# Nanobody variants against an MmcQ/YjbR family protein

A tryptophan sits on a loop of the target, an MmcQ/YjbR family DNA-binding protein from Sphingomonadales, and the starting nanobody gathers several side chains around it. Structures and binding effects here are all inferred by computation, and none is measured.

Target: MRAWEDALGYAASLPDVVITSFYGRPAAKLAATGRAFLSQGREADSFCLHLDRVTIEVLKETDPATFHQTPHYEGWETVLVRYGSADPERVIAMIARAHGDAAARPKLRAKRPPRTPV

Starting nanobody: QVQLQESGGGTVQPGGSLKLSCSAAPEAFFRLRAMGWFRQAPGQEREFVAGIGLIMDITYYADSVKGRFTISRDNAMNAVYLQMNSVKAEDTAVYYCAADQDEDEDLPGQNPDYWGQGTQVTVSS

Predicted starting complex, target first:
Amino acid sequence: MRAWEDALGYAASLPDVVITSFYGRPAAKLAATGRAFLSQGREADSFCLHLDRVTIEVLKETDPATFHQTPHYEGWETVLVRYGSADPERVIAMIARAHGDAAARPKLRAKRPPRTPV
Amino acid sequence: QVQLQESGGGTVQPGGSLKLSCSAAPEAFFRLRAMGWFRQAPGQEREFVAGIGLIMDITYYADSVKGRFTISRDNAMNAVYLQMNSVKAEDTAVYYCAADQDEDEDLPGQNPDYWGQGTQVTVSS
Repeated sequence: MRAWEDALGYAASLPDVVITSFYGRPAAKLAATGRAFLSQGREADSFCLHLDRVTIEVLKETDPATFHQTPHYEGWETVLVRYGSADPERVIAMIARAHGDAAARPKLRAKRPPRTPV
Repeated sequence: QVQLQESGGGTVQPGGSLKLSCSAAPEAFFRLRAMGWFRQAPGQEREFVAGIGLIMDITYYADSVKGRFTISRDNAMNAVYLQMNSVKAEDTAVYYCAADQDEDEDLPGQNPDYWGQGTQVTVSS
């Protein structure tokens, strides 16, 4: 992924994905549940993925040039992914993993369908 | 059980600004996945105002506050803020902080897990 548009474009190609067009930073989410798994984030050089903390620590250890967290995200299930990774296939696999995790995660309780973003 | 502490309510003139704060204990805050604000005027149903997903930083706003209010978070302070600008008489209400432990970031949910005690905002000339 060289830029935000590449990451968002790949995420949009995955099943059941809608792109938010509301205020703030764009994100990809599952249409059925409203769960976001990829966002533009706060950093100009990176996008954000929702992954479990164990996976995040492995990514940060094995490819710290690509996968990082600012102090804002330390301890959270949010990893920053720098553009222009030397291992773009792993980045693609991690986007697909974040999407699959969001799709498979059971709800903690019943909720109404997501509202249309404003 | 998570305890939410609101502050920042008060009286403000039409067109003015006010900033609300909601915090939780550090160990509780990290378990939350979403936070937001609801409000209730006398004789009205409680209505959604603004929300933020704490994982992806996705923000949501009710149409009535869009462009005037901004929700943000401060992880160092274990807090979420509602910046209210260009306030109107119809913004007068008790404002409630709400939080959810669901990893679903599509706020607002219909039934947040936790509620604050509320803080009064009064817009008067």

Numbering is sequential along each chain, with no antibody scheme. The tryptophan is target W76. Mutations are always in the binder, and each variant is built on and compared with the reference, the best design so far.

## R33->A/M56->I/E103->D

With these mutations, predicted binding is far weaker than for the starting reference. In the reference, binder R33 (CDR1) and E103 (CDR3) form salt bridges with target E77 and R105, while M56 (CDR2) lies across target strand residues F37–S39 and C48–H50. The variant cannot be placed reliably, so the three mutations cannot be weighed separately.

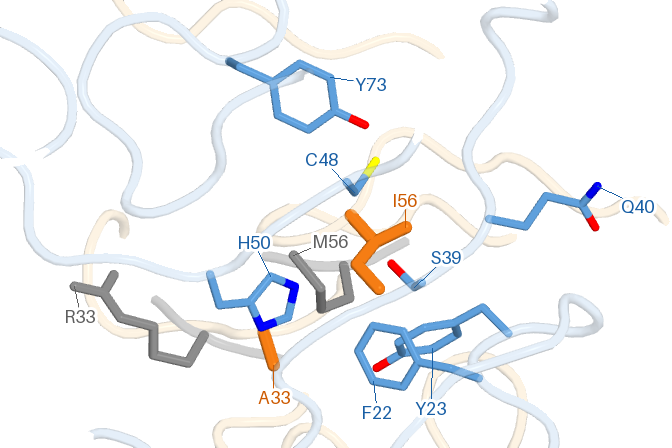
M56->I and R33->A near target S39, C48 and H50, with old side chains gray, new ones orange and target residues blue. Each close-up shows one of several predicted models, with close polar atoms joined by dashes; the description keeps to bonds found in a majority of the models.

## Q101->V/D102->E

Under this CDR3 pair, the modelled interface becomes much weaker. Binder Q101 only grazes target L108, whereas D102 rests against it and forms a salt bridge with target K111. Glutamate keeps the charge but may reach too far, though no dependable pose is available to check this.

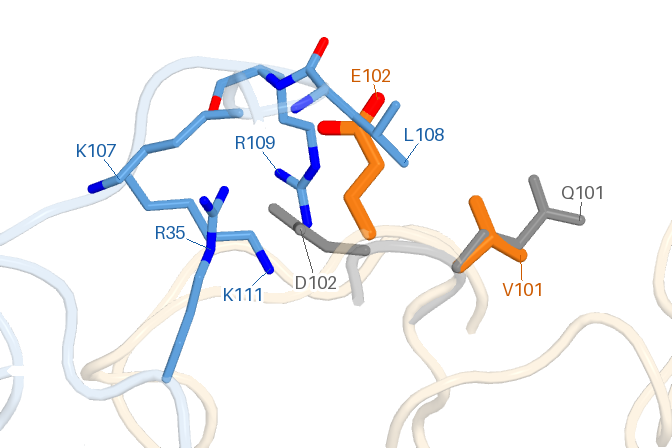
D102->E and Q101->V overlaid on the reference pose, near target L108 and K111.

## I55->F/I58->S/D102->L

Here computed binding comes out far below the reference, with no settled pose. In CDR2, I55 contacts target H50 and W76, and I58 covers target A27. Phenylalanine may crowd the first site, serine offers the second little nonpolar surface, and leucine cannot pair with target K111.

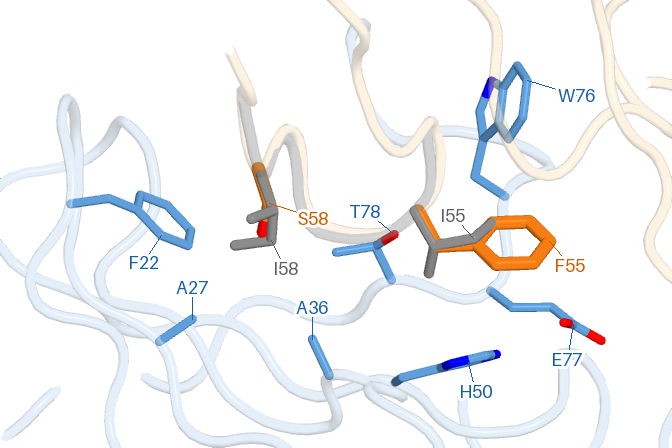
I55->F and I58->S overlaid on the reference pose, near target A27, H50 and W76.

## L54->S/Y60->L

Judged against the reference, this CDR2 pair greatly diminishes predicted binding and leaves the placement uncertain. Binder L54 leans on target W76, while Y60 only brushes target K29. Losing a hydrophobic neighbor of the tryptophan is the more plausible cost.

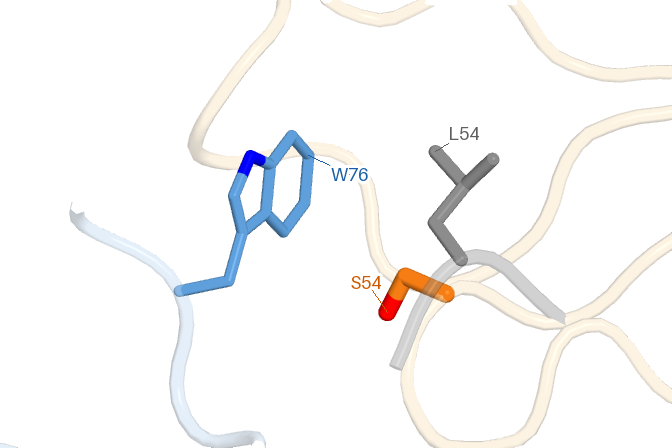
L54->S overlaid on the reference pose, beside target W76.

## F30->W/Y60->T

With these in place, binding is expected to be far weaker. Binder F30, in CDR1, also lies against target W76. A larger ring may not fit, but Y60 changes too, and no trustworthy pose distinguishes the effects.

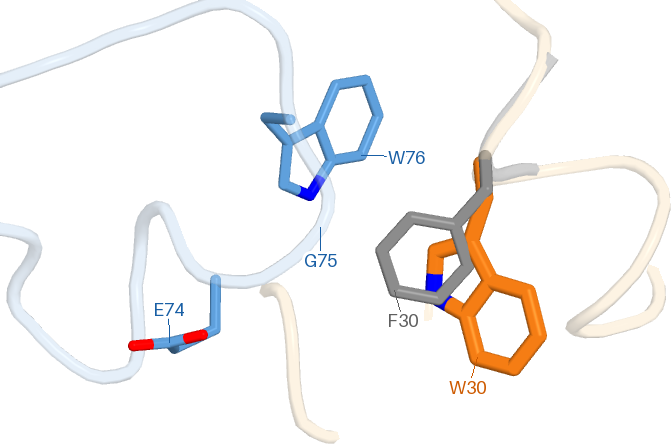
F30->W overlaid on the reference pose, near target E74, G75 and W76.

## L54->S/I55->L

Under this pair, the predicted interface weakens sharply and its geometry is unresolved. Serine again replaces a contact with target W76, and leucine alters the branching beside target H50. Both L54->S variants fare badly, which suggests a need for leucine without isolating it.

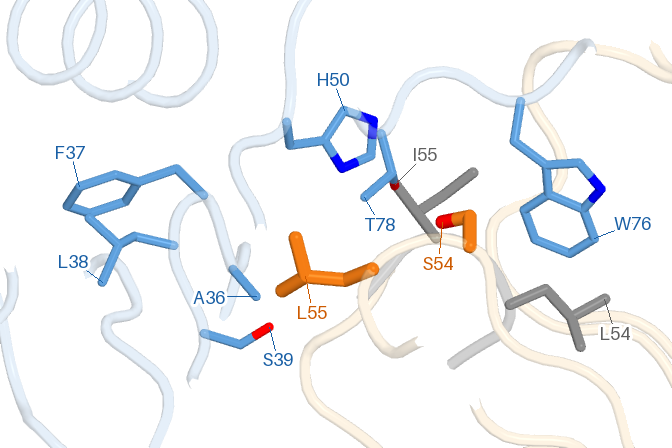
I55->L and L54->S near target H50, W76 and T78.

## F30->I/D57->T

Modelled binding comes out much weaker, again without a reliable pose. Binder D57, in CDR2, hydrogen-bonds to target H72 and Y73 on a helix. Threonine is shorter and uncharged and may miss both, while isoleucine removes an aromatic ring beside target W76.

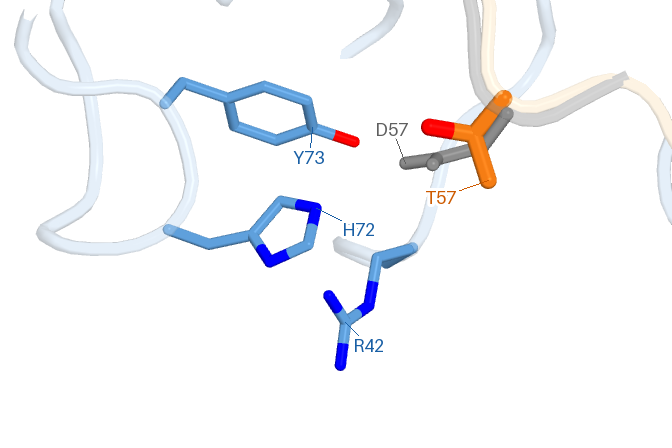
D57->T overlaid on the reference pose, near target H72 and Y73.

## M56->F/I58->F

Against the reference, two phenylalanines confer improved predicted binding. Binder F56 keeps methionine's contacts across target A36–S39, C48–H50 and T78, and its backbone hydrogen bond moves from target S39 to R25. F58 extends from target A27 to R25 and S39. Flat rings plausibly cover these strands more fully.

Elsewhere, binder Y60 meets target R115, and framework Y61 and K66 leave target Y23. This variant becomes the reference.

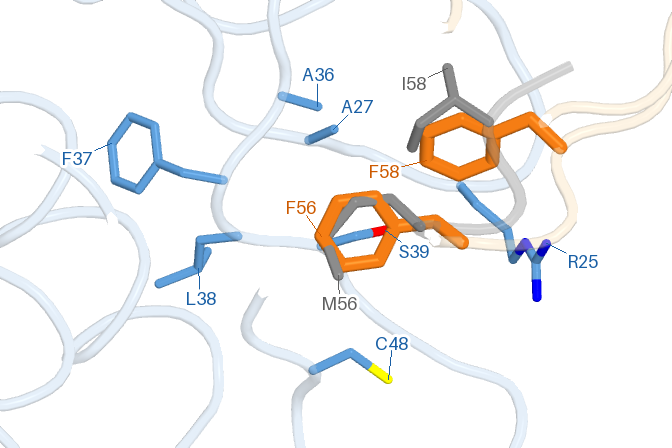
M56->F and I58->F near target R25, A27, F37 and S39.

## F58->I/D106->E

With this pair, predicted binding is far weaker than for the new reference, and no clear pose emerges. Isoleucine gives up the ring spanning target R25, A27 and S39. In CDR3, glutamate lengthens binder D106, which now lies against target R115.

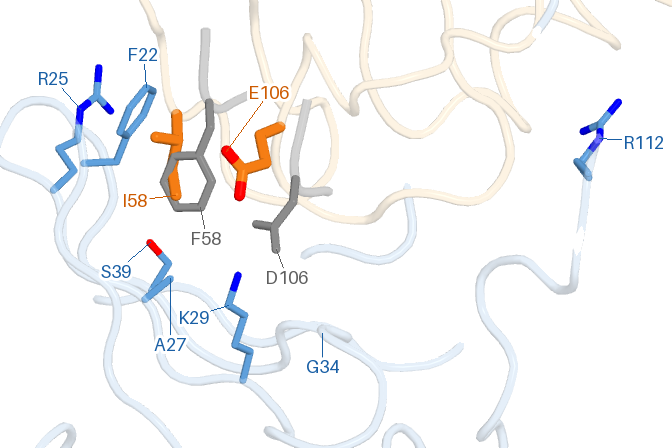
F58->I and D106->E near target F22, R25, A27 and S39.

## F30->R/D106->E

Under these mutations, the computed interface becomes stronger. Binder E106 trades target R115 for F22 and Y23, and Y60 also loses R115. Binder R30 leaves target W76 and approaches the like-charged target R53, so its contacts do not explain the gain.

Both mutations carry forward. Since D106->E is tolerated here, F58->I is the likelier cause of the previous loss.

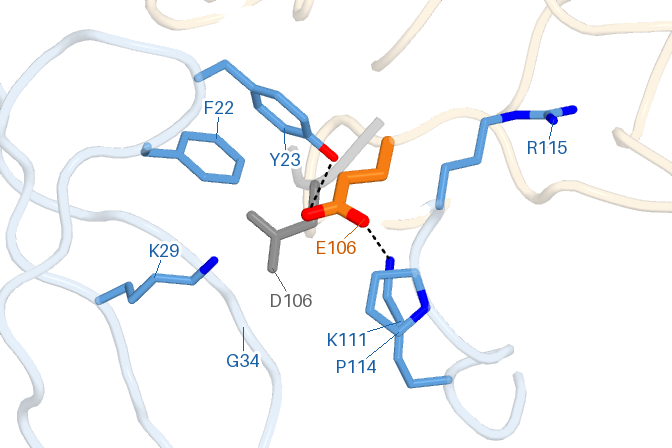
D106->E near target F22, Y23 and R115.

## E103->G/D104->Y/N111->G

Predicted binding comes out far weaker with this CDR3 trio. Binder E103 loses its contacts with target R35 and R105. Y104 spreads over target T33–R35 and L108 and hydrogen-bonds to the T33 backbone, but forfeits aspartate's salt bridge with target K107. Position 111 remains marginal. Removing two acids from a basic surface probably outweighs the added packing.

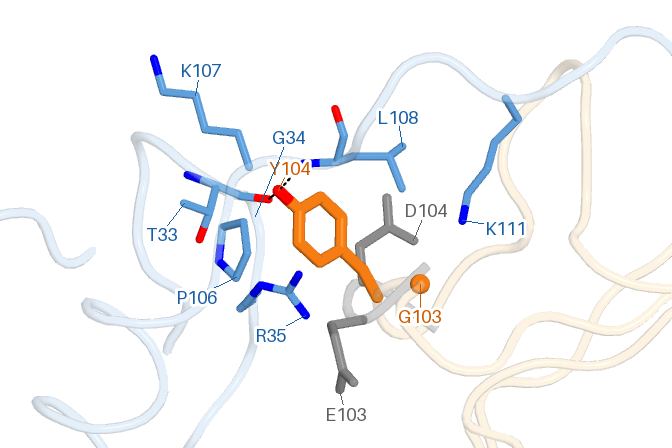
D104->Y and E103->G near target T33, R35, K107 and L108.

## E103->G/P108->S

Relative to the reference, this pair diminishes predicted binding. Glycine again gives up target R35 and R105, and binder S108 loses proline's faint touch on target R112. Binder R30 reaches target W76, but framework R73 loses its hydrogen bond to target H72. The recurring loss points toward E103.

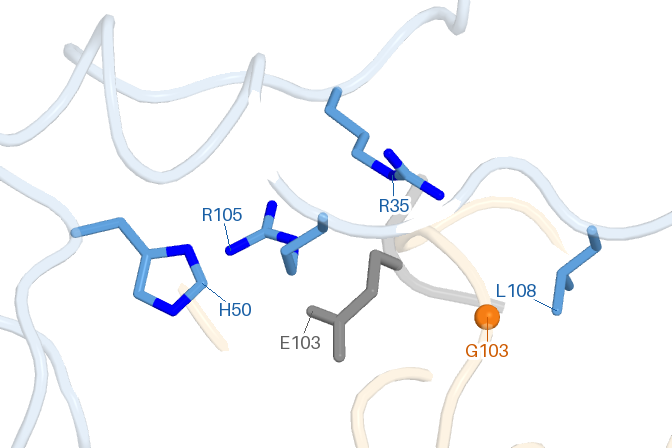
E103->G near target R35, R105 and L108.

## R30->K/I55->V/E103->P

With these three, modelled binding is weaker. Binder V55 preserves the target H50 contact and the backbone hydrogen bond to T78, while K30 only skims target R53, G75 and W76. Proline abandons target R35 and R105, and binder D113 loses its salt bridge with target R109. The CDR3 losses seem the best explanation.

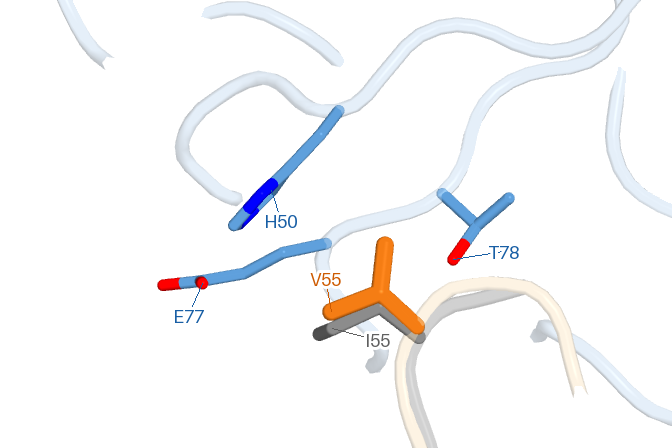
I55->V near target H50, E77 and T78.

## L32->F/D104->E

Under this pair, the interface is predicted to weaken. CDR1 position 32 hardly reaches target W76 with either side chain. Binder E104 keeps its charge yet loses target G34 and K107, suggesting that length matters. New contacts from binder D102 to target K107, and from binder E105 to target F22 and K29, apparently do not compensate.

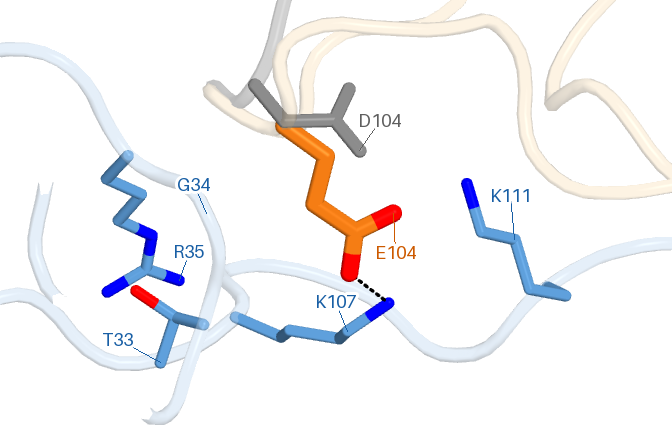
D104->E near target G34, R35 and K107.

## F56->E/E103->D

Computed binding comes out far weaker, and the variant finds no convincing placement. Glutamate puts a charge where binder F56 covers a largely nonpolar patch, probably at a high desolvation cost. Aspartate also shortens the reach toward target R35 and R105.

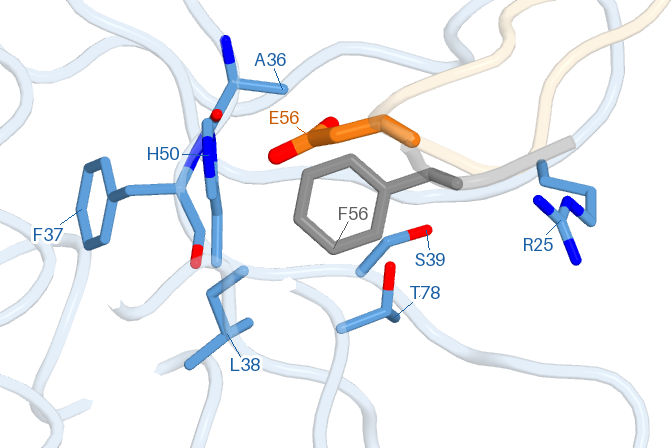
F56->E overlaid on the reference pose, near target F37, L38 and H50.

## D104->G/N111->S

Judged against the reference, these mutations reduce predicted binding. Binder G104 only skirts target T33–R35 and cannot pair with K107, the likely cost. S111 stays peripheral near target R112, and binder D57 gains a backbone hydrogen bond to target R25.

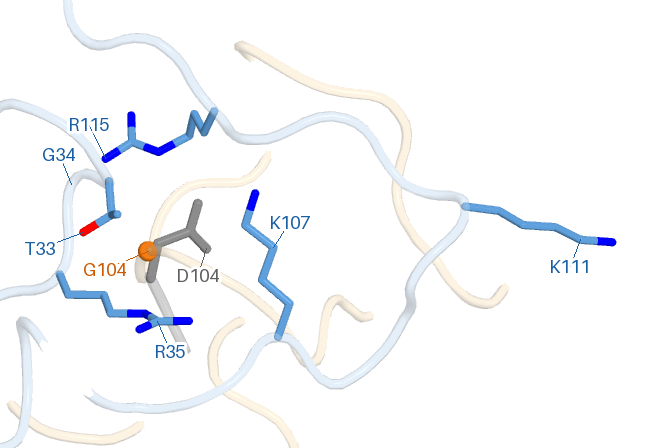
D104->G near target T33, G34, R35 and K107.

## D104->R/E106->D

With this pair in place, expected binding is weaker. Binder R104 replaces an acid that paired with target K107 and makes only glancing contact with T33 and G34. Binder D106 falls away from target F22 and Y23. The decline comes even though binder R30 moves from target R53 to W76.

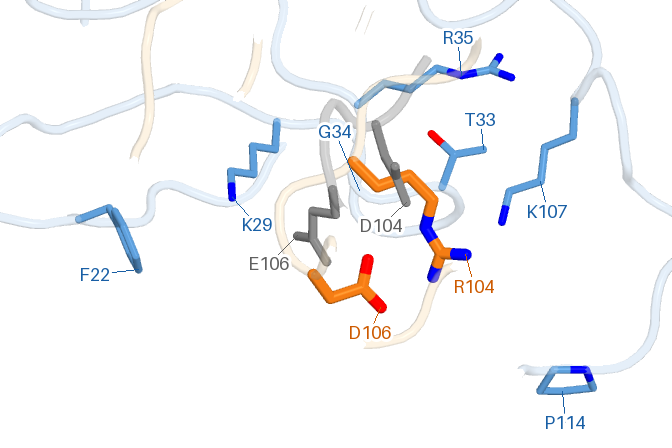
D104->R and E106->D near target F22, G34 and K107.

## E106->N/P108->T/Q110->G

Under these CDR3 mutations, the predicted interface becomes stronger, although none of the new residues holds a steady target contact. Position 106 releases target F22 and Y23, and 108 leaves target R112. The pose shifts: binder R30 settles against target W76, while hydrogen bonds from binder F56 to target R25 and binder R73 to target H72 disappear.

The contacts do not explain the gain, which may reflect a change in loop shape. All three mutations are kept.

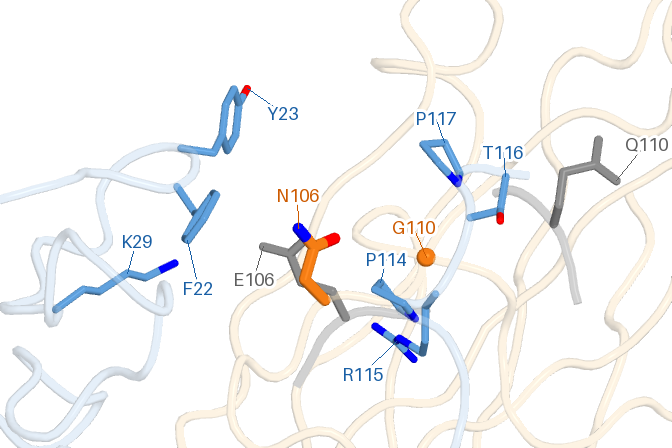
E106->N and Q110->G near target F22, Y23 and R115.

## What the target wants

The best design carries F30->R/M56->F/I58->F/D106->N/P108->T/Q110->G. It is predicted to bind far better than the start, with a confidently modelled interface.

Best design: QVQLQESGGGTVQPGGSLKLSCSAAPEAFRRLRAMGWFRQAPGQEREFVAGIGLIFDFTYYADSVKGRFTISRDNAMNAVYLQMNSVKAEDTAVYYCAADQDEDENLTGGNPDYWGQGTQVTVSS

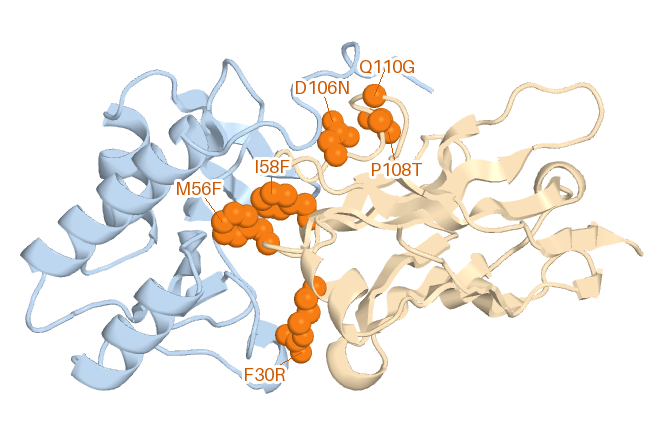
The whole final complex, with the target pale blue, the binder pale orange and side chains that differ from the start as orange spheres.

The predictions favor a hydrophobic CDR2 against the target's strands: phenylalanine at 56 over target A36–S39 and C48–H50, another at 58 over target A27, A36 and S39, and isoleucine at 55 beside target H50, its backbone bonded to T78. Binder F29, L54, R30 and framework N75 surround target W76, with R30 also hydrogen-bonding to the target G75 backbone. Binder D57 supplies hydrogen bonds to target H72 and Y73, and binder R33 pairs with target E77.

In CDR3, the models favor keeping acids toward the basic surface: E103 against target R35 and R105, D104 beside target G34, and D113 paired with target R109. Positions 106, 108 and 110 need no steady contact.

Because every variant combines mutations, the cautions are inferences. The predictions argue against a charge at 56, a smaller side chain at 54 or 58, and replacing E103 or D104, even with the other acidic residue.